Student: The target is NADPH-dependent 7-cyano-7-deazaguanine reductase: MKGQAGEILEAFENPRPGRRYTIEFTCREFTSLCPLTGQPDFATIVIRYVPSGKCVELKSLKHYFRSFRDTGAFFEEVTNRILDDLVTVCAPLEMAVIGRFNVRGGIEHEITAKYDCERDT

The starting design is an 81-residue minibinder: GLKNLSEDEIEILLKLLEFMDEDEDIPLVVIIENEETGDTYEFSYENAKEVFKEVVEEYGEEFKEEIEEVIENNPDFREYY

Predicted starting complex, target first:
Amino acid sequence: MKGQAGEILEAFENPRPGRRYTIEFTCREFTSLCPLTGQPDFATIVIRYVPSGKCVELKSLKHYFRSFRDTGAFFEEVTNRILDDLVTVCAPLEMAVIGRFNVRGGIEHEITAKYDCERDT
Amino acid sequence: GLKNLSEDEIEILLKLLEFMDEDEDIPLVVIIENEETGDTYEFSYENAKEVFKEVVEEYGEEFKEEIEEVIENNPDFREYY
């Protein structure tokens, strides 16, 4: 079950692999399920990356985010899983995934997961 | 505006638009940052058609094949071609 969400992601060839540029995606209406209660959790997910040979395909990214609506996962797991799945599909030079999860009980949760091809390989 | 983007970045923009889905179920905001100047160009599903219209008006002859690929893979843009 954990690995099947990553299979949704697709990539396309970076049209300018010799040029350094940054792409940022913001998903404002991300939803997953609390694994303890089964209730929806809401977040903003920000992805910022410097592509190498491949870029993340946006239609598949939308389907990938949607697949979490039926997935029970803790906030830390969600953020790290998204990073791992994206790194697998596009092998970027750098990537950061930031999850800003809605407050329950007055505590704001922000989780940041980072990848750098020169440091993490 | 588009003048903040080089022709290389216009090609990247067209590839991103090709895969942009106007189905609003999961709204995405996309930013391209030029690493040489620090300039940014932002778009989302909400203004993607206007962005495409500007590219056609400014670069329609230079990027004709790329523009046609966008329409082929994302037919909602056809009305601006």

Where do they meet?

Tutor: The binder's first helix lies against target Phe12, Pro15, Tyr21 and Leu58, beside Arg16 and Arg19. A binder loop crosses target Lys62, Phe65, Arg66 and Arg69, and the following strand pairs with the target's strand from Thr22 to Thr26. All these complexes are modelled, so every binding outcome is a prediction, not a measurement.

Student: What does F19Y do?

Tutor: By the model, binding is about as likely as before. Binder Tyr19 rests against target Phe12 and Glu57 as phenylalanine does and keeps the backbone hydrogen bond to Lys59, so the hydroxyl seems to add little. The starting design remains the template, our running best.

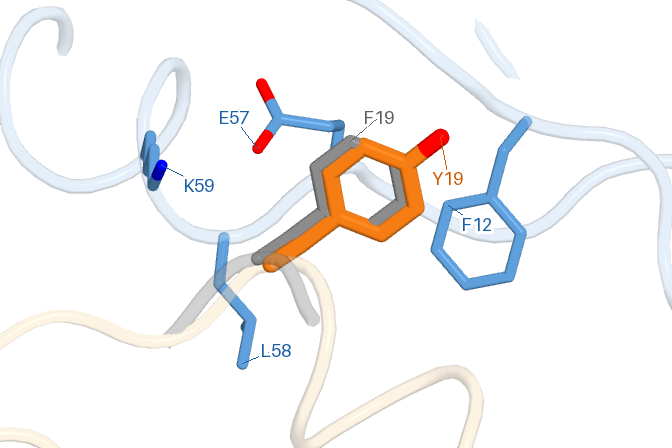
F19Y, with the old side chain gray, the new one orange, and target Phe12, Glu57, Leu58 and Lys59 blue. These views use one predicted model apiece and draw its polar contacts as dashes; only those that persist from model to model count as bonds in the text.

Student: And I12F+V29E+E35Y?

Tutor: This variant is less likely to bind, by the model. In the template, binder Ile12 touches target Pro15, Arg16 and Tyr21, Val29 pairs with target Thr26, and Glu35 forms a salt bridge with target Arg20. The variant cannot be placed reliably, so contacts cannot identify the cause.

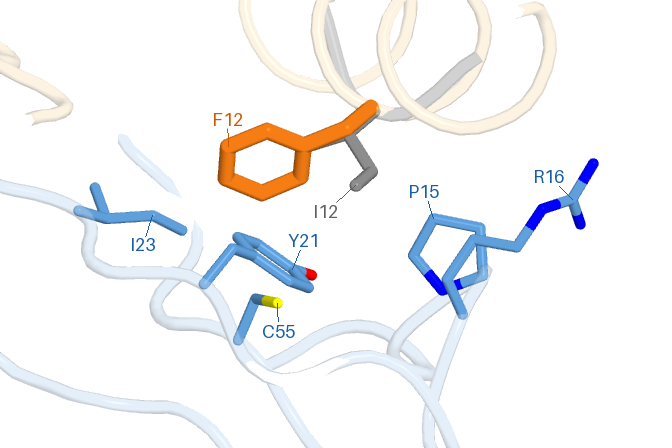
I12F laid onto the template's pose, near target Pro15, Arg16 and Tyr21.

Student: What about E24P+D25N?

Tutor: The model makes binding more likely, and both substitutions enter the template. Binder Asn25 gives up aspartate's salt bridges to target Arg66 and Arg69, while Pro24 makes no lasting contact. The contacts don't explain the gain, though proline may stiffen the loop.

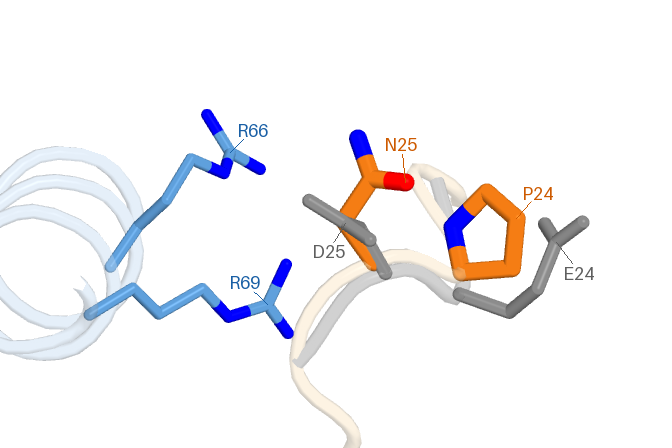
E24P+D25N beside target Arg66 and Arg69.

Student: How does I12V+N34Y fare?

Tutor: Predicted binding becomes less likely. The shorter binder Val12 loses target Pro15, while Tyr34 leans on target Arg19 and Tyr21, where asparagine only grazes Arg19. Contacts with target Leu58 and Leu61 also slip. This trial cannot separate the substitutions.

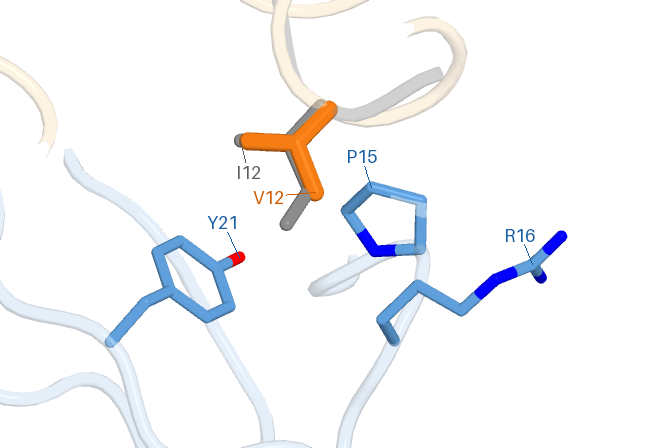
I12V among target Pro15, Arg16 and Tyr21.

Student: And F19Y+E35P?

Tutor: The modelled likelihood of binding is essentially unchanged, so the template stays. Binder Tyr19 preserves the ring's contacts. Pro35 still touches target Arg20 but loses Tyr21 and the hydrogen bond to Thr22, apparently at little cost.

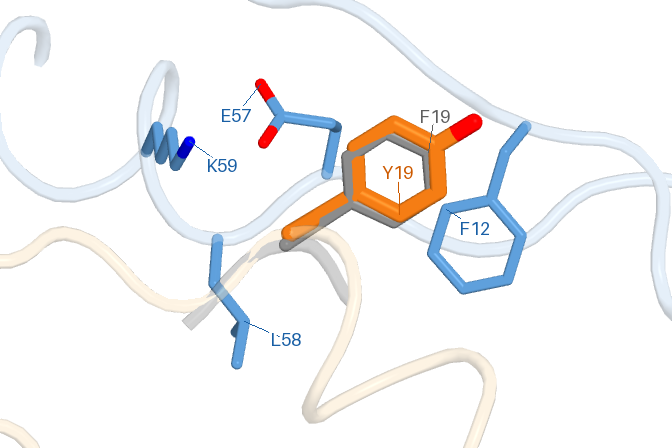
F19Y beside target Phe12, Glu57, Leu58 and Lys59.

Student: What happens with L16P+D21R+L28F?

Tutor: It is less likely to bind, by the model. Binder positions 16 and 21 let go of the target, and Phe28 leaves leucine's niche among target Cys27, Leu61, Lys62 and Phe65 for Phe25 and Leu58. The pose shifts and pairing with target Thr26 breaks. Proline may distort the helix, arginine may repel the target's lysines, or the ring may not fit.

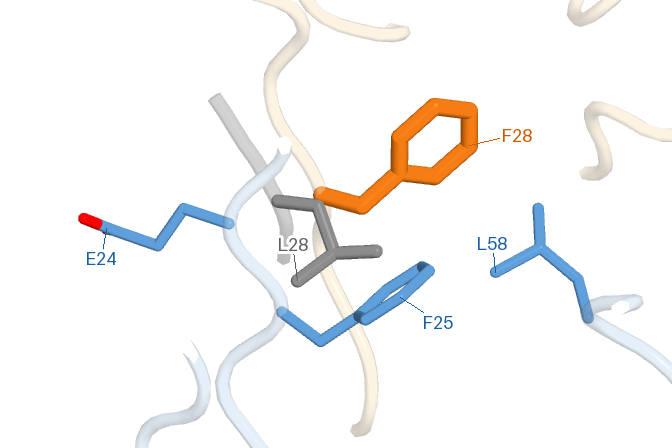
L28F, with the old binder laid onto the new pose, near target Glu24, Phe25 and Leu58.

Student: And F19L+L28G?

Tutor: The model rates binding less likely and finds no dependable placement. Glycine removes binder Leu28's side chain from its niche, and Leu19 lacks the ring that meets target Phe12. Either loss of hydrophobic surface could matter.

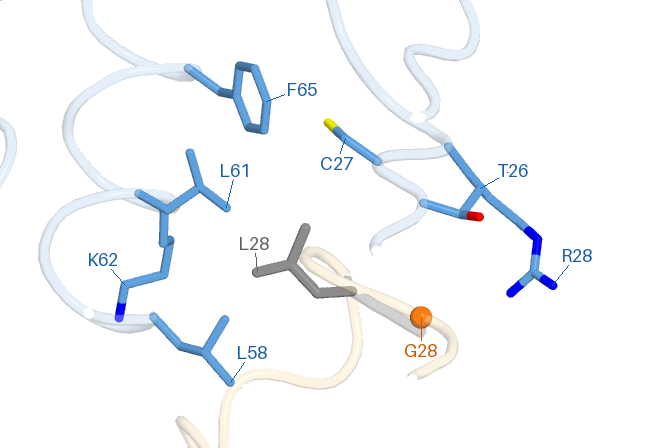
L28G amid target Cys27, Leu61, Lys62 and Phe65.

Student: What about E11P+F19Y+E35P?

Tutor: This design is more likely to bind, by the model, and becomes the template. Binder Pro11 keeps target Pro15 but gives up a salt bridge to Arg16, to which binder Asp8 gains a backbone hydrogen bond. Tyr19 loses its bond to target Lys59, and Pro35 lies along target Arg19, Arg20 and Tyr21. Since F19Y+E35P alone is neutral, E11P appears decisive in this combination, perhaps by adjusting the start of the helix.

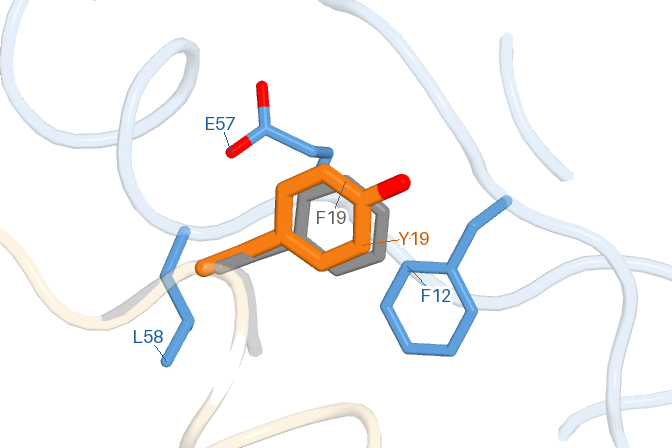
F19Y against target Phe12, Glu57 and Leu58.

Student: How about I26W+V30N?

Tutor: Binding is predicted to be less likely. Binder Trp26 keeps isoleucine's partners and adds target Cys27 and Glu29, but Asn30 puts a polar amide against target Phe25, and binder Leu16 loses target Phe12. Burying that amide or accommodating the large ring may be costly.

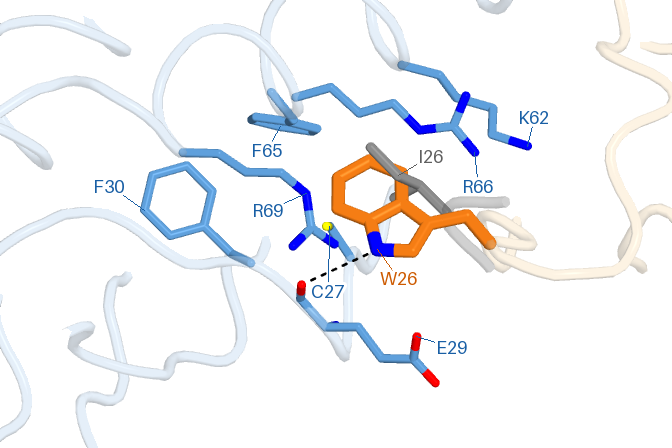
I26W near target Cys27, Glu29, Lys62, Phe65 and Arg66.

Student: And P11F+L16W+I31L?

Tutor: By the model, it is less likely to bind. Binder Phe11 and Leu31 keep their predecessors' contacts, while Trp16 additionally reaches target Ile23, Phe25 and Val56. However, binder Asp8 and Ile12 lose contacts around target Arg16 and Arg19, suggesting that added bulk displaces the helix.

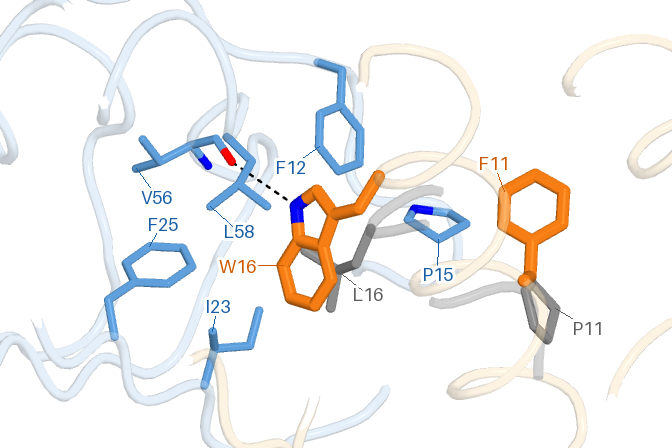
P11F+L16W with target Phe12, Pro15, Ile23, Phe25, Val56 and Leu58.

Student: What does E9S do?

Tutor: It leaves predicted binding about equally likely and is not kept. Binder Ser9 loses glutamate's salt bridge to target Arg19. That bridge seems dispensable, perhaps because binder Asp8 engages the same arginine.

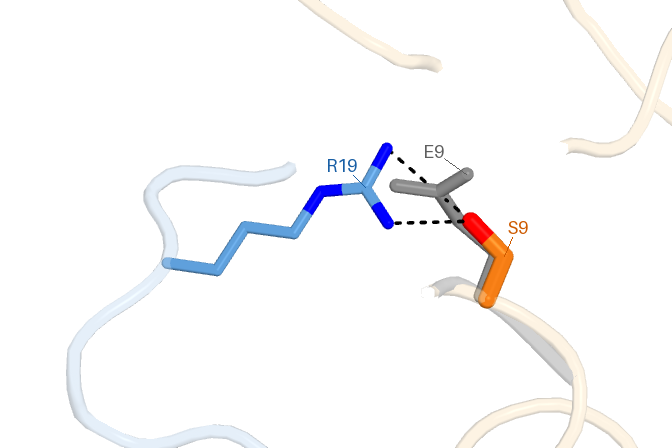
E9S beside target Arg19.

Student: And I12V by itself?

Tutor: The design is more likely to bind, by the model, so Val12 joins the template. It touches target Pro15, Arg16 and Tyr21 as isoleucine does, and binder Leu28 regains target Leu61. A smaller side chain may seat the binder better. This casts suspicion on N34Y in the earlier pairing, although the template differs.

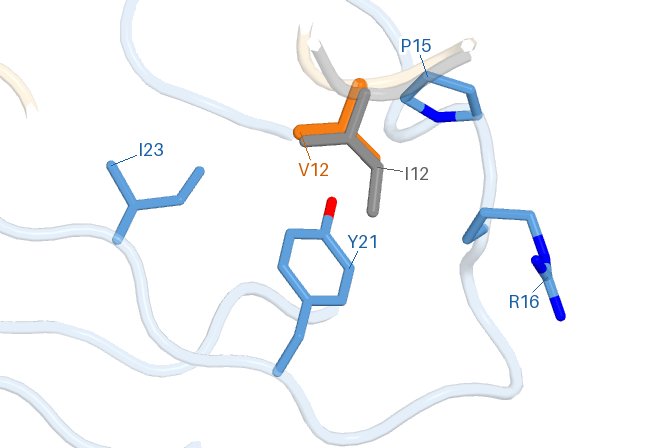
I12V with target Pro15, Arg16, Tyr21 and Ile23.

Student: What about L16F+V29K?

Tutor: The model finds binding about as likely, and neither is carried forward. Binder Phe16 adds target Ile23, while Lys29 loses the backbone pairing with target Thr26 and brings positive charge near Arg28. A gain and a penalty may cancel.

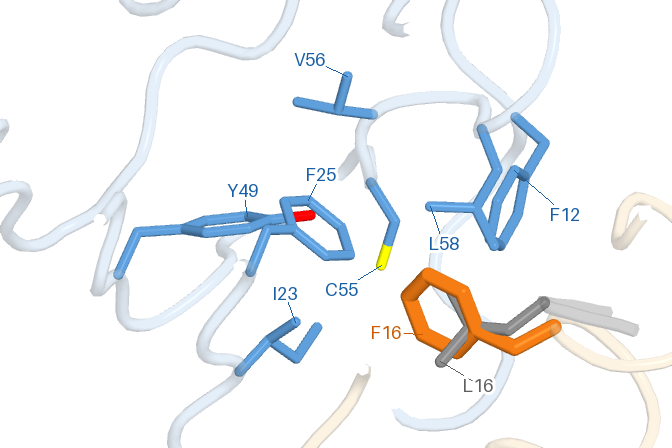
L16F among target Phe12, Ile23, Phe25 and Leu58.

Student: How does Y19L+L28V fare?

Tutor: It is far less likely to bind, by the model. Binder Leu19 still touches target Phe12 and Glu57, without a backbone bond to Lys59. Val28 trades target Cys27, Leu61 and Phe65 for Phe25 and Leu58. Valine may be too short for the niche, but the missing ring at binder position 19 could also contribute.

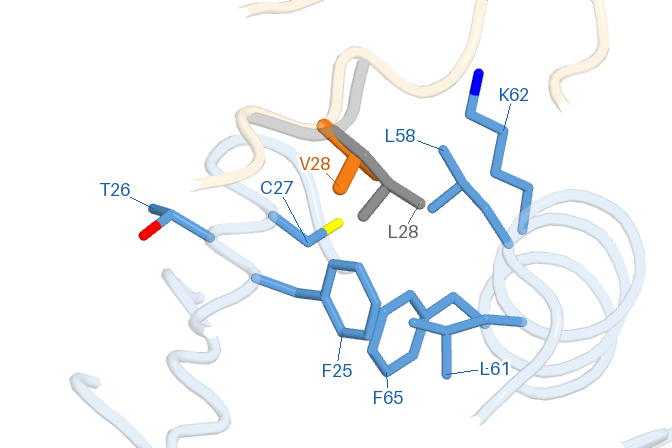
L28V near target Phe25, Cys27, Leu58, Leu61, Lys62 and Phe65.

Student: And N25E+N34D?

Tutor: Predicted binding becomes more likely, and the template takes both. Binder Glu25 adds salt bridges with target Arg66 and Arg69, and Asp34 turns a glancing contact with target Arg19 into a salt bridge, replacing binder Glu36's. Acids plausibly suit these basic patches, though neither substitution can be credited alone.

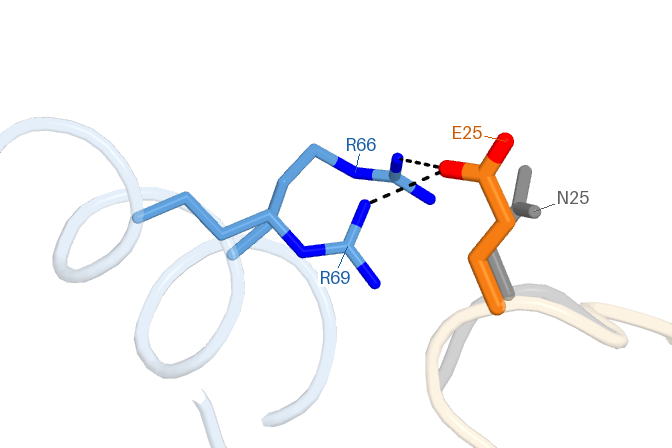
N25E facing target Arg66 and Arg69.

Student: What happens with V12Y+P27N+E36Q?

Tutor: The model judges it less likely to bind. Binder Tyr12 extends to target Phe12, Ile23 and Cys55 but leaves Arg16. Asn27 only brushes target Glu29, where proline rests, and Gln36 loses a faint contact with target Arg19. Crowding or a looser loop could be responsible.

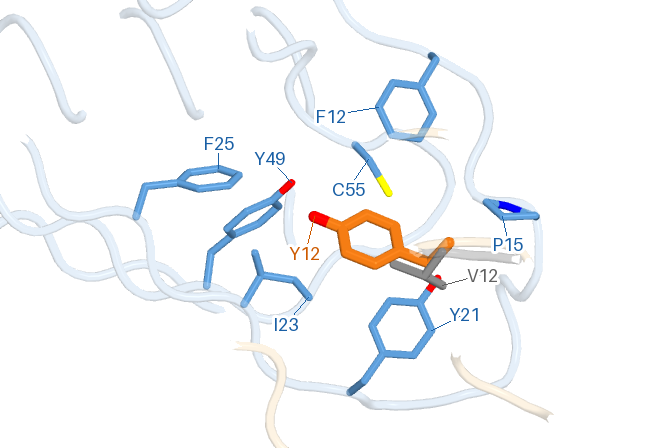
V12Y among target Phe12, Pro15, Tyr21, Ile23 and Cys55.

Student: And D8F+D34E+E36S?

Tutor: Binding is far less likely, by the model. Binder Phe8 still lies against target Arg16 and Arg19 but cannot form aspartate's salt bridges. Glu34 loses the bridge to target Arg19 despite keeping its charge, and Ser36 makes no stable contact. The combined loss of charge pairing is the probable cause.

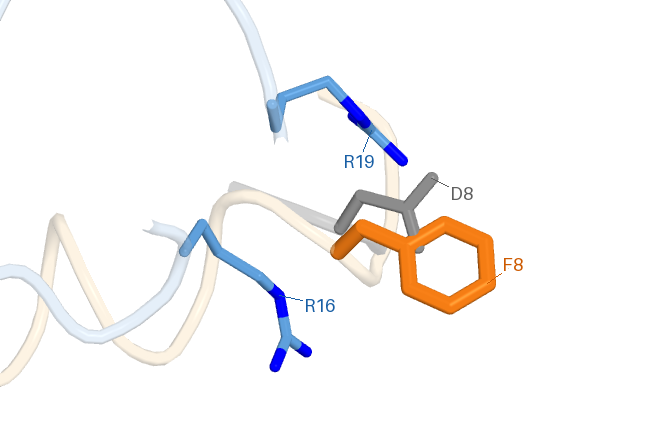
D8F beside target Arg16 and Arg19.

Student: Which design is best overall?

Tutor: The one carrying E11P+I12V+F19Y+E24P+D25E+N34D+E35P, which by the model is far more likely to bind than the start: GLKNLSEDEIPVLLKLLEYMDEDPEIPLVVIIEDPETGDTYEFSYENAKEVFKEVVEEYGEEFKEEIEEVIENNPDFREYY

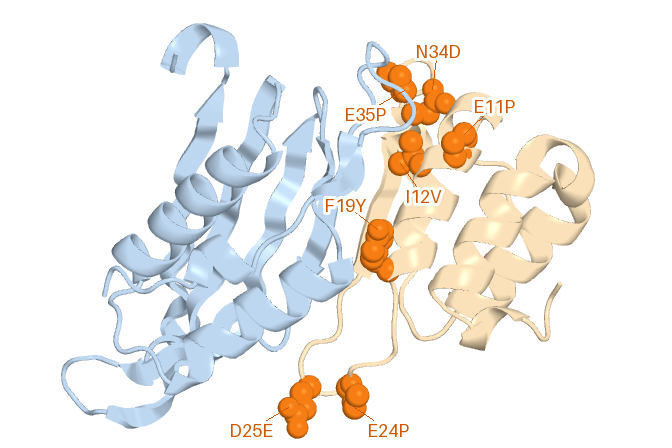
The final complex, with the target pale blue, the binder pale orange and side chains that differ from the start as orange spheres.

Student: So what does this target want from a binder?

Tutor: The predictions favor acids around a closely fitted hydrophobic centre. Binder Asp8 and Asp34 meet the target's Arg16 and Arg19 patch, while binder Asp21, Asp23 and Glu25 face target Lys62, Arg66 and Arg69. Between them, the favored binder has a small Val12, a hydrophobic residue at 16, an aromatic ring at 19, Ile26, Leu28 and Val30, with backbone pairing through 29, 31 and 33. It accommodates prolines at 11, 24 and 35.

The predictions disfavor stripping the acids around target Arg19 together. They also disfavor binders with rings at 12, proline at 16, tryptophan at 16 or 26, or a replacement for Leu28, although all these warnings come from combined substitutions.